# Reshaping a minibinder's interface with a bacterial ATPase

The starting design was an 86-residue minibinder modelled against an ATPase from Gammaproteobacteria, whose sequence here may represent a single domain.

Target: MTTTRARLLLLTAIIGLTLPHASQAARCTEQDWNKALISQQILDQHYNLLASQYNHWLPNFKHAIFLHQEFSRAELQFLWRHNKQDFQAAVTQQLGSVKRAIQEIQQLQHQLNDMPTDVAKQWETWFNIGEACKQAGLMSNAFATELYLKSNKELNDQLDLLHQQLAMMRLRYEYELQILTQVMSMP

Starting design: MSKKILGYIYKQHLKINEIMEKLFVEVMNDPDMTTKEAVVYMAEVLAEKGFPGFDYDEMNDYFAFLLKENGIPFEVDEEGDIILLD

Here is the predicted structure of the unmutated complex.
Amino acid sequence: MTTTRARLLLLTAIIGLTLPHASQAARCTEQDWNKALISQQILDQHYNLLASQYNHWLPNFKHAIFLHQEFSRAELQFLWRHNKQDFQAAVTQQLGSVKRAIQEIQQLQHQLNDMPTDVAKQWETWFNIGEACKQAGLMSNAFATELYLKSNKELNDQLDLLHQQLAMMRLRYEYELQILTQVMSMP
Amino acid sequence: MSKKILGYIYKQHLKINEIMEKLFVEVMNDPDMTTKEAVVYMAEVLAEKGFPGFDYDEMNDYFAFLLKENGIPFEVDEEGDIILLD
């Protein structure tokens, strides 16, 4: 451990003055840094809002009763054809509920659609700032950008998970919609 | 975040960099200091100078970052400790 320390005395304080232009537009400046922080806050706020909307909606999915799971197709057809007013009203209410759930999932999917691109752009922004900070010898700033890079990778992973969950839930409701629509259209 | 807080963050990093540039040289020149002792020492000096936000794990990561950026070879063991290499 300690045997290598004396050999490292010559590698102090590399100042970016030897490389006055790191990447064509990127600089380690307060203006660029604060702009990146504002953009980061906007992304984080958008994700938190989307996640909150999803978590508020999630109990509806967890407690949903799917008629195609409770009854066979033959049972649904029999009950529909034999026309007790209460059963037809229940299927009609279920159909409306399923359509609303699909619409709500579609709204969340729409809000999610552009976020992976925005996160990738933000990751690139922090990467370029970090490289400029290293070349300028501002190592505390450069180290801080590594934390933002890691945070944005984690955010991207969370967006992927949310996308997969919304797609799976939508398929479940769309199958219910298909079955109920088929039952209602049979003579 | 307020503009006052945003400007503070960037400027705090500039001040930390000035302190850490000197501290890194100091610990790397001390033949009696282990890497764990260096991490603790740098965190303590930063706290004394008004930057108490670096716990051991964050300072250990910062030390590893500085070693990497200065081309100093090292490994991290299963416990997270830095082991300098030849």
């Amino acid at each position: 451990m300690t045997t290598t320390r004396a050999r490292l005395l010559l590698l102090t304080a590399i100042i970016g003055l030897t490389l006055p232009h790191a990447s064509q537009a990127a600089r380690c400046t307060e203006q660029d840094w604060n702009k990146a922080l504002i953009s980061q806050q906007i992304l984080d706020q958008h994700y938190n809002l989307l996640a909150s909307q999803y978590n508020h909606w999630l109990p509806n999915f967890k407690h949903a009763i799917f008629l195609h799971q409770e009854f066979s197709r033959a049972e649904l057809q029999f009950l529909w054809r034999h026309n007790k007013q209460d059963f037809q009203a229940a299927v009609t209410q279920q159909l409306g509920s399923v359509k609303r759930a699909i619409q709500e999932i579609q709204q969340l999917q729409h809000q999610l659609n552009d976020m992976p691109t925005d996160v990738a752009k933000q990751w690139e922004t922090w990467f370029n700032i970090g490289e400029a900070c290293k070349q300028a010898g501002l190592m505390s700033n450069a180290f801080a950008t590594e934390l933002y890079l890691k945070s944005n990778k984690e955010l991207n992973d969370q967006l992927d998970l949310l996308h997969q969950q919304l797609a799976m839930m939508r398929l479940r409701y769309e199958y219910e919609l298909q079955i109920l629509t088929q039952v209602m259209s049979m003579p | 975040m307020s503009k006052k807080i945003l400007g503070y963050i960037y400027k705090q990093h500039l001040k930390i960099n000035e302190i850490m540039e000197k501290l890194f040289v100091e610990v790397m020149n001390d033949p009696d200091m282990t890497t764990k002792e260096a991490v603790v020492y740098m965190a303590e000096v930063l706290a004394e100078k008004g930057f108490p936000g670096f716990d051991y794990d964050e300072m250990n990561d910062y030390f590893a970052f500085l070693l990497k950026e200065n081309g100093i070879p090292f490994e991290v063991d299963e416990e997270g400790d830095i082991i300098l290499l030849d």

Every structure and outcome below reflects a computed view of the interface, not a laboratory measurement.

The binder's first helix laid Y10 and H13 against the target's W33, and N17 against the target's backbone at G137 and M139. Its third helix gathered D61, Y62 and F65 around the target's F143, while its N-terminal loop lay along the target's L37.

## Around the target's M139 and S140

Round 1 combined I5H, at a loop position with no steady contact, and Y62F, where the tyrosine had touched the target's S140 and F143 and hydrogen-bonded to the S140 backbone. The calculation favored the pair, and both were kept. In a shifted pose, F62 met the target's M139, S140 and F143, while H5 stayed free. This largely nonpolar patch apparently did not need the hydroxyl, though either change could explain the gain.

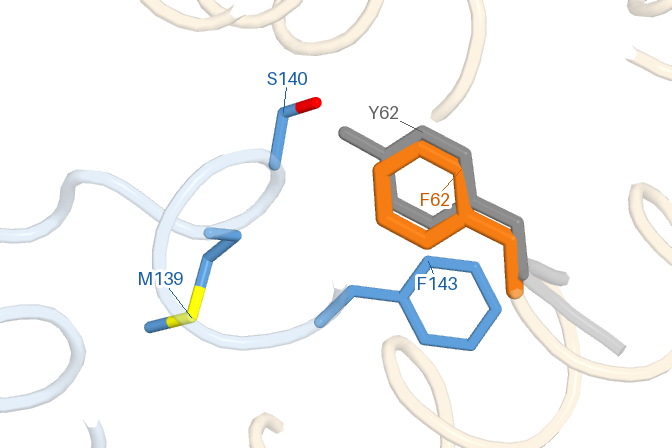
Y62F beside the target's M139, S140 and F143, with the old side chain gray, the new one orange and target residues blue. Only one of the repeated predictions is pictured each time, with dashes for its possible hydrogen bonds; the description keeps to bonds found in a majority of the models.

Round 2 made S2T and D86N, at loop positions without steady contacts, and N17E, where asparagine had hydrogen-bonded to the target's M139, S140 and N141. This set was also favored and carried forward. The pose moved again: E17 bonded to the target's backbone at M139 and S140, and the binder's Y8 and Y10 gained backbone hydrogen bonds to the target's W33 and N34. A carboxylate suits backbone NH groups, which may have contributed.

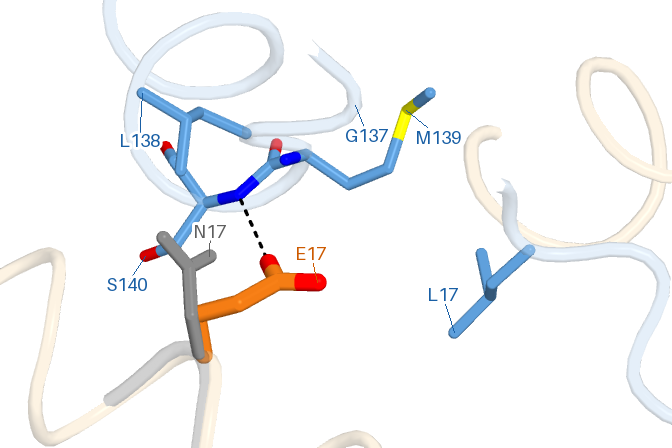
N17E near the target's L138, M139 and S140, with the old binder laid onto the new pose.

## The first helix and the loop before it

Round 3 introduced Y10F, H13D and E17Q. Y10 and H13 had both rested on the target's W33, and H13 and E17 had bonded to its S140. The calculation strongly disfavored the variant. No reliable pose emerged, but placing a charged aspartate against tryptophan, or losing the carboxylate at 17, could have been costly.

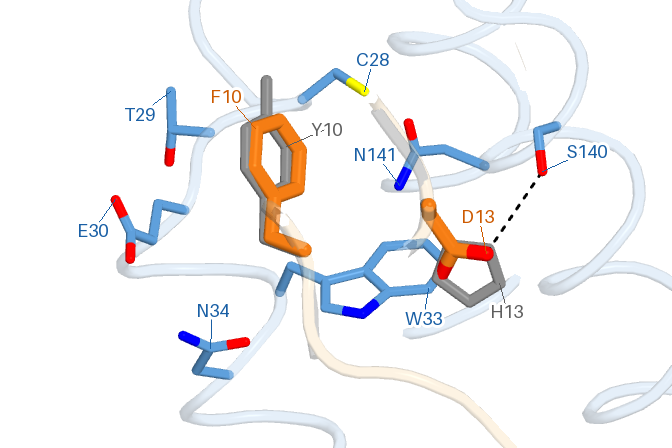
Y10F and H13D with the target's E30, W33, S140 and N141.

Round 4 paired K3Y with E79D, a loop change away from the contacts. K3 had touched the target's D44, Y47, N48 and S151. The calculation had no preference, so neither was kept. Y3 retained the target's Y47 and N48 and reached its L155, seemingly an even trade.

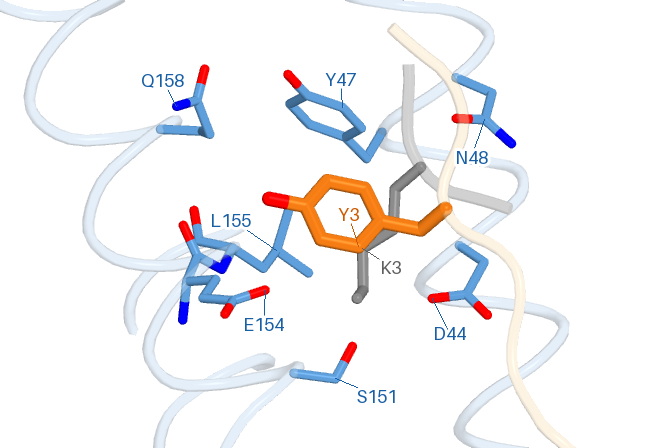
K3Y among the target's D44, Y47, N48, S151 and L155.

In round 5, E17Y replaced the glutamate bonded to the target's backbone, and N70R altered a third-helix residue with no steady partner. The pair was heavily disfavored and could not be placed with confidence. A bulky ring may have been unable to reproduce the glutamate's hydrogen bonds.

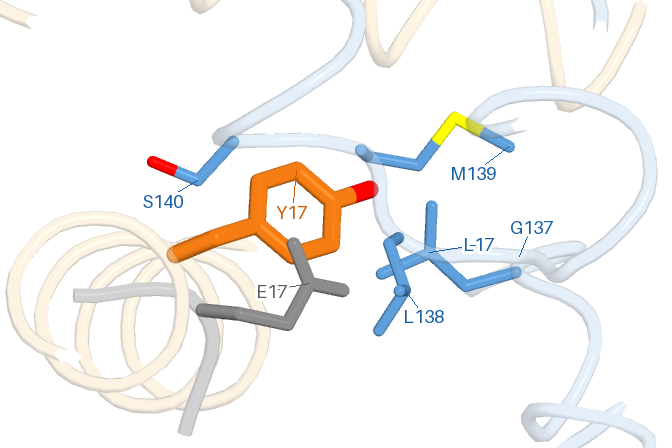
E17Y near the target's L138, M139 and S140, with the variant laid onto the earlier pose.

## The helices facing the target's F143 and W33

Round 6 brought M28E, F54R and F62N. M28 in the first helix had no lasting contact, whereas both phenylalanines had leaned on the target's F143. The calculation disfavored this by a wide margin. The pose was uncertain, but stripping nonpolar cover from that ring is a plausible cause.

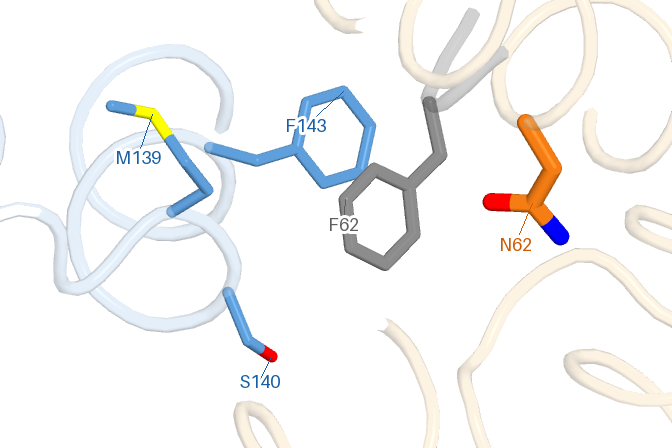
F62N by the target's M139, S140 and F143, with the variant laid onto the earlier pose.

Round 7 tried I9L, E21Q and F65L. I9 had only grazed the target and E21 had no steady partner, while F65 had spanned the target's K134, M139, A142, F143 and E146. The set was disfavored. In a shifted pose, L9 touched the target's N34 and L65 kept only F143, suggesting that leucine was too small for this broad patch.

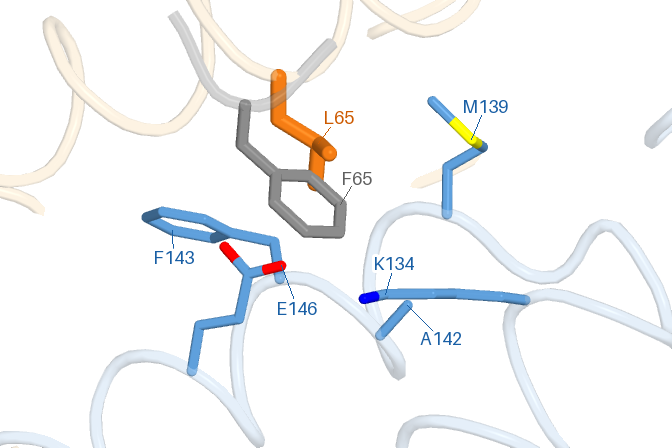
F65L against the target's K134, M139, A142, F143 and E146.

Round 8 joined H5Y and H13I to E21Q. H5 had by now settled on the target's Y148, and H13 lay among its W33, S140 and N141. The result was strongly disfavored, with no dependable pose. Isoleucine branches close to the backbone and may have fitted poorly at 13, though H5Y could share the blame.

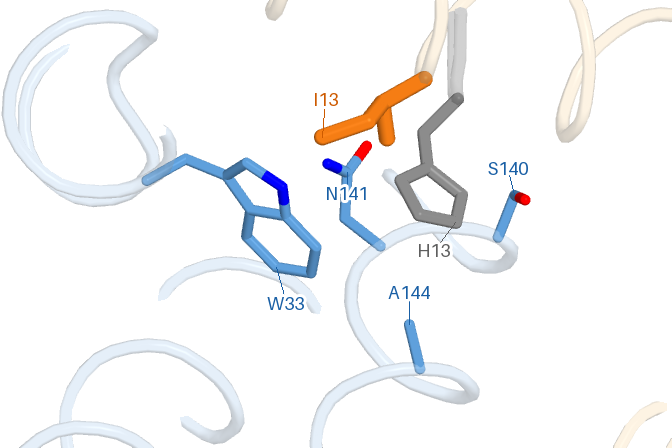
H13I among the target's W33, S140, N141 and A144, with the variant laid onto the earlier pose.

## The edges of the interface

Round 9 combined K3Y, I9T and E58I. K3 had lain by the target's D44 and Y47, I9 had brushed its W33, N34 and L37, and E58 in the third helix had skimmed its F143. The calculation favored the trio, which became the best design so far. Y3 now lay on the target's K150, S151 and E154, T9 stayed marginal, and I58 rested on the target's F143. The binder's K11 also gained a salt bridge to the target's E30. Giving the aromatic ring a nonpolar neighbour may have helped.

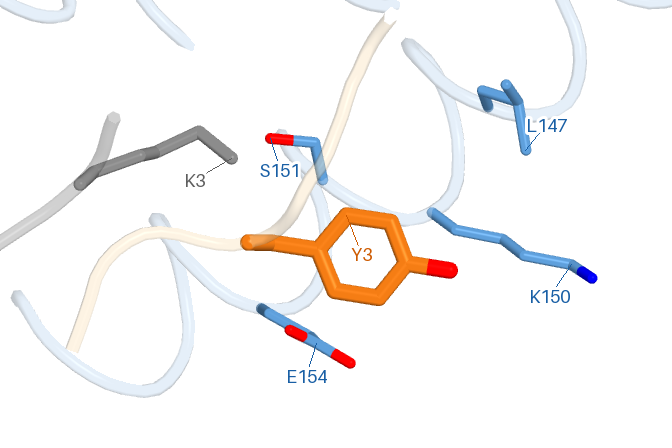
K3Y with the target's K150, S151 and E154, with the old binder laid onto the new pose.

Round 10 made two loop changes, L6M and F54L. L6 had touched the target's L147, and F54 had only just reached its F143. They were neither favored nor disfavored, and were dropped. As the pose shifted, M6 moved onto the target's F143 and A144 and L54 lost touch, perhaps exchanging similar nonpolar contacts.

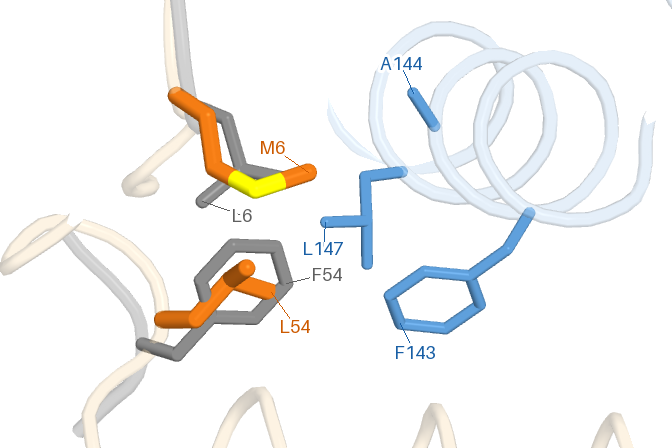
L6M and F54L near the target's F143, A144 and L147, with the old binder laid onto the new pose.

## The central patch and the N-terminal loop

Round 11 tested Y8F, L14F and E17M. Y8 had a backbone hydrogen bond with the target's W33, L14 touched its L138, and E17 held its backbone at M139 and S140. The calculation sharply disfavored them. F8 and F14 preserved their contacts, but M17 lay against the target without the hydrogen bonds, making their loss the likeliest cause.

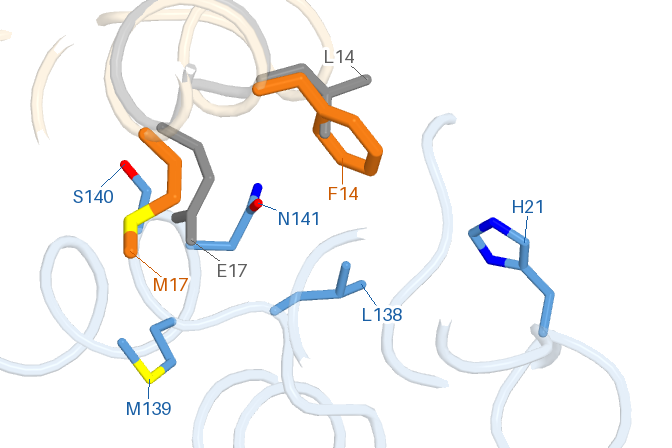
E17M and L14F by the target's L138, M139 and S140, with the old binder laid onto the new pose.

Round 12 applied Y10S and H13S to residues covering the target's W33, and F62I to one on its S140 and F143. This too was strongly disfavored, and no trustworthy pose resulted. The smaller side chains probably left too much of both aromatic patches bare.

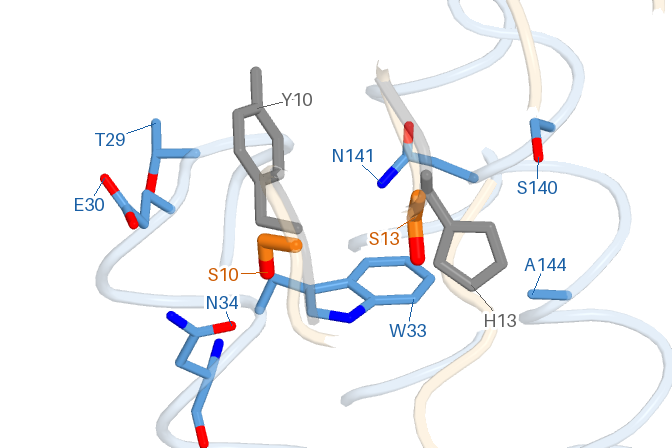
Y10S and H13S around the target's W33, S140 and N141, with the variant laid onto the earlier pose.

Round 13 changed the loop with T2E, Y3S and T9K. Of the old residues, only Y3 had made firm contact, with the target's K150, S151 and E154. The calculation was indifferent, and the best design so far stood. S3 and K9 hardly reached the target, and E2 had no steady partner. The tyrosine thus looked dispensable, pointing indirectly to E58I in round 9.

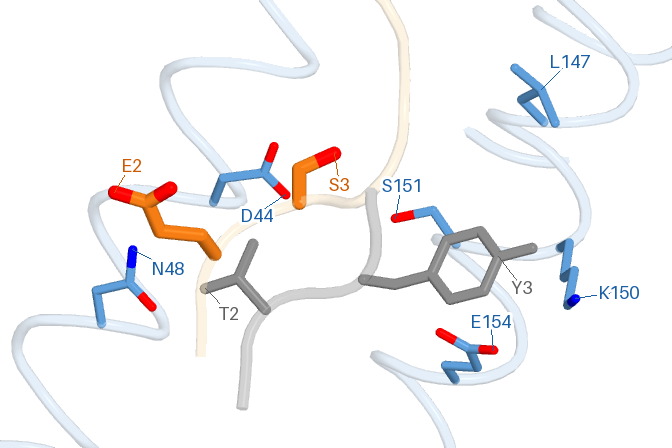
Y3S and T2E near the target's D44, K150, S151 and E154.

Round 14 paired T9H, at a position skimming the target's L37, with F62W, where phenylalanine sat on its S140 and F143. The pair was greatly disfavored. H9 touched the target's L37, W62 kept the same partners, and the binder's H13 lost the target's A144. These contacts do not explain so large a drop, though tryptophan may have been too bulky.

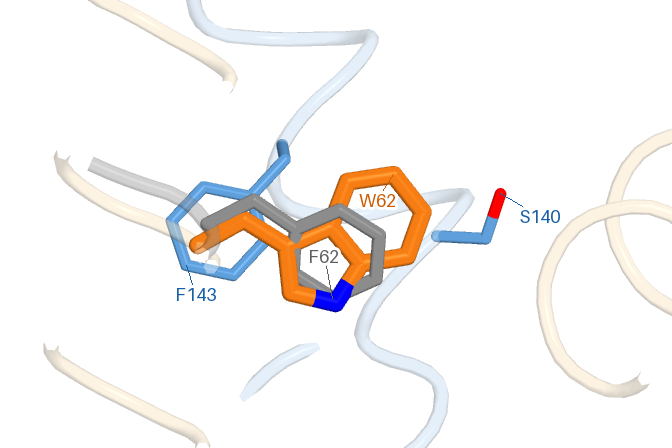
F62W beside the target's S140 and F143, with the old binder laid onto the new pose.

Round 15 made H5N, Y10F and H13M. H5 had hydrogen-bonded to the target's D44, Y10 and H13 had covered its W33, and H13 had bonded to its S140. The calculation rated the variant about level, and it was not adopted. N5 bonded to the target's D44 and S151, while F10 and M13 preserved most of the packing. Shape therefore seemed more important than side-chain hydrogen bonds at 10 and 13, and Y10F an unlikely culprit in round 3.

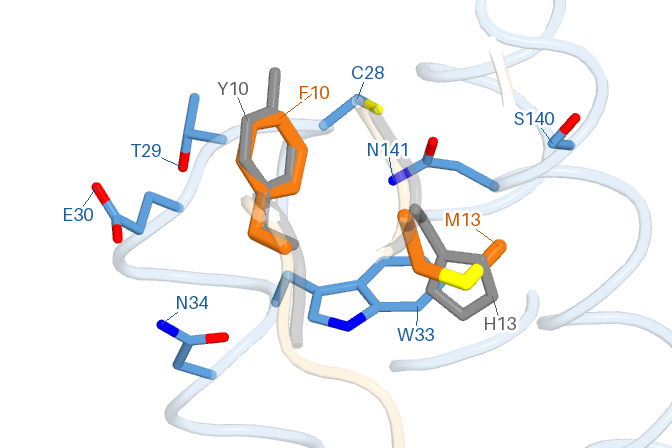
Y10F and H13M with the target's E30, W33, S140 and N141.

Round 16 repeated H5N and Y10F, at the contacts with the target's D44 and W33, and added F62Y beside its S140 and F143. Neither design was favored over the other, so nothing was carried forward. N5 and F10 behaved much as before, and Y62 added a hydrogen bond to the target's S140. Either ring apparently served at 62, which cautions against crediting Y62F alone for round 1.

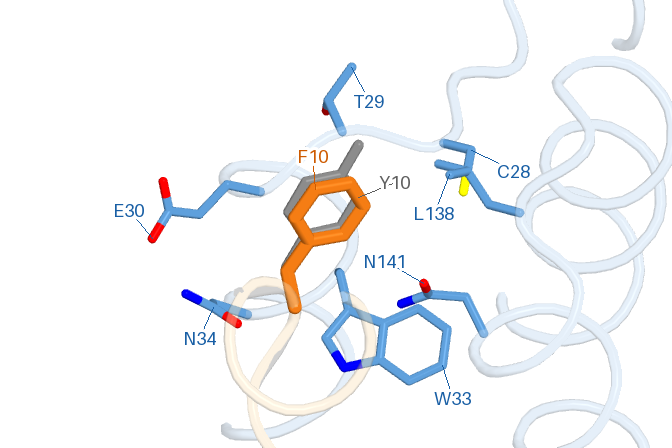
Y10F among the target's T29, E30, W33, L138 and N141.

## What the target wants from a binder

The best design overall came from round 9 and was strongly favored over the start, with a confidently predicted interface. It carried S2T, K3Y, I5H, I9T, N17E, E58I, Y62F and D86N.

Final design: MTYKHLGYTYKQHLKIEEIMEKLFVEVMNDPDMTTKEAVVYMAEVLAEKGFPGFDYDIMNDFFAFLLKENGIPFEVDEEGDIILLN

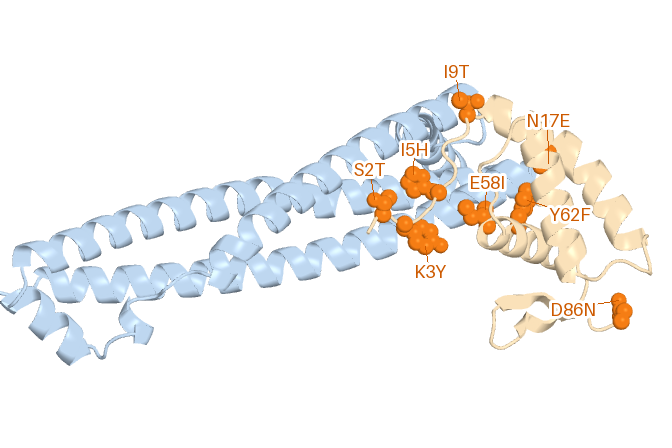
The final complex, with the target pale blue, the binder pale orange and side chains that differ from the start as orange spheres.

Because changes came in groups, preferences at single positions remain inferences. The predictions favored covering the target's W33 with tyrosine or phenylalanine at binder position 10 and histidine or methionine at 13. They favored glutamate at 17, accepting hydrogen bonds from the target's backbone at M139 and S140. Around the target's F143, they preferred phenylalanine at binder position 65, phenylalanine or tyrosine at 62, and probably isoleucine at 58.

The binder's N-terminal loop was more forgiving: positions 2, 3 and 6 tolerated alternatives, and either histidine or asparagine at 5 reached the target's D44. For predicted binding, the choices to avoid were serine at 10; serine, aspartate or isoleucine at 13; glutamine, methionine or tyrosine at 17; asparagine, isoleucine or tryptophan at 62; and leucine at 65.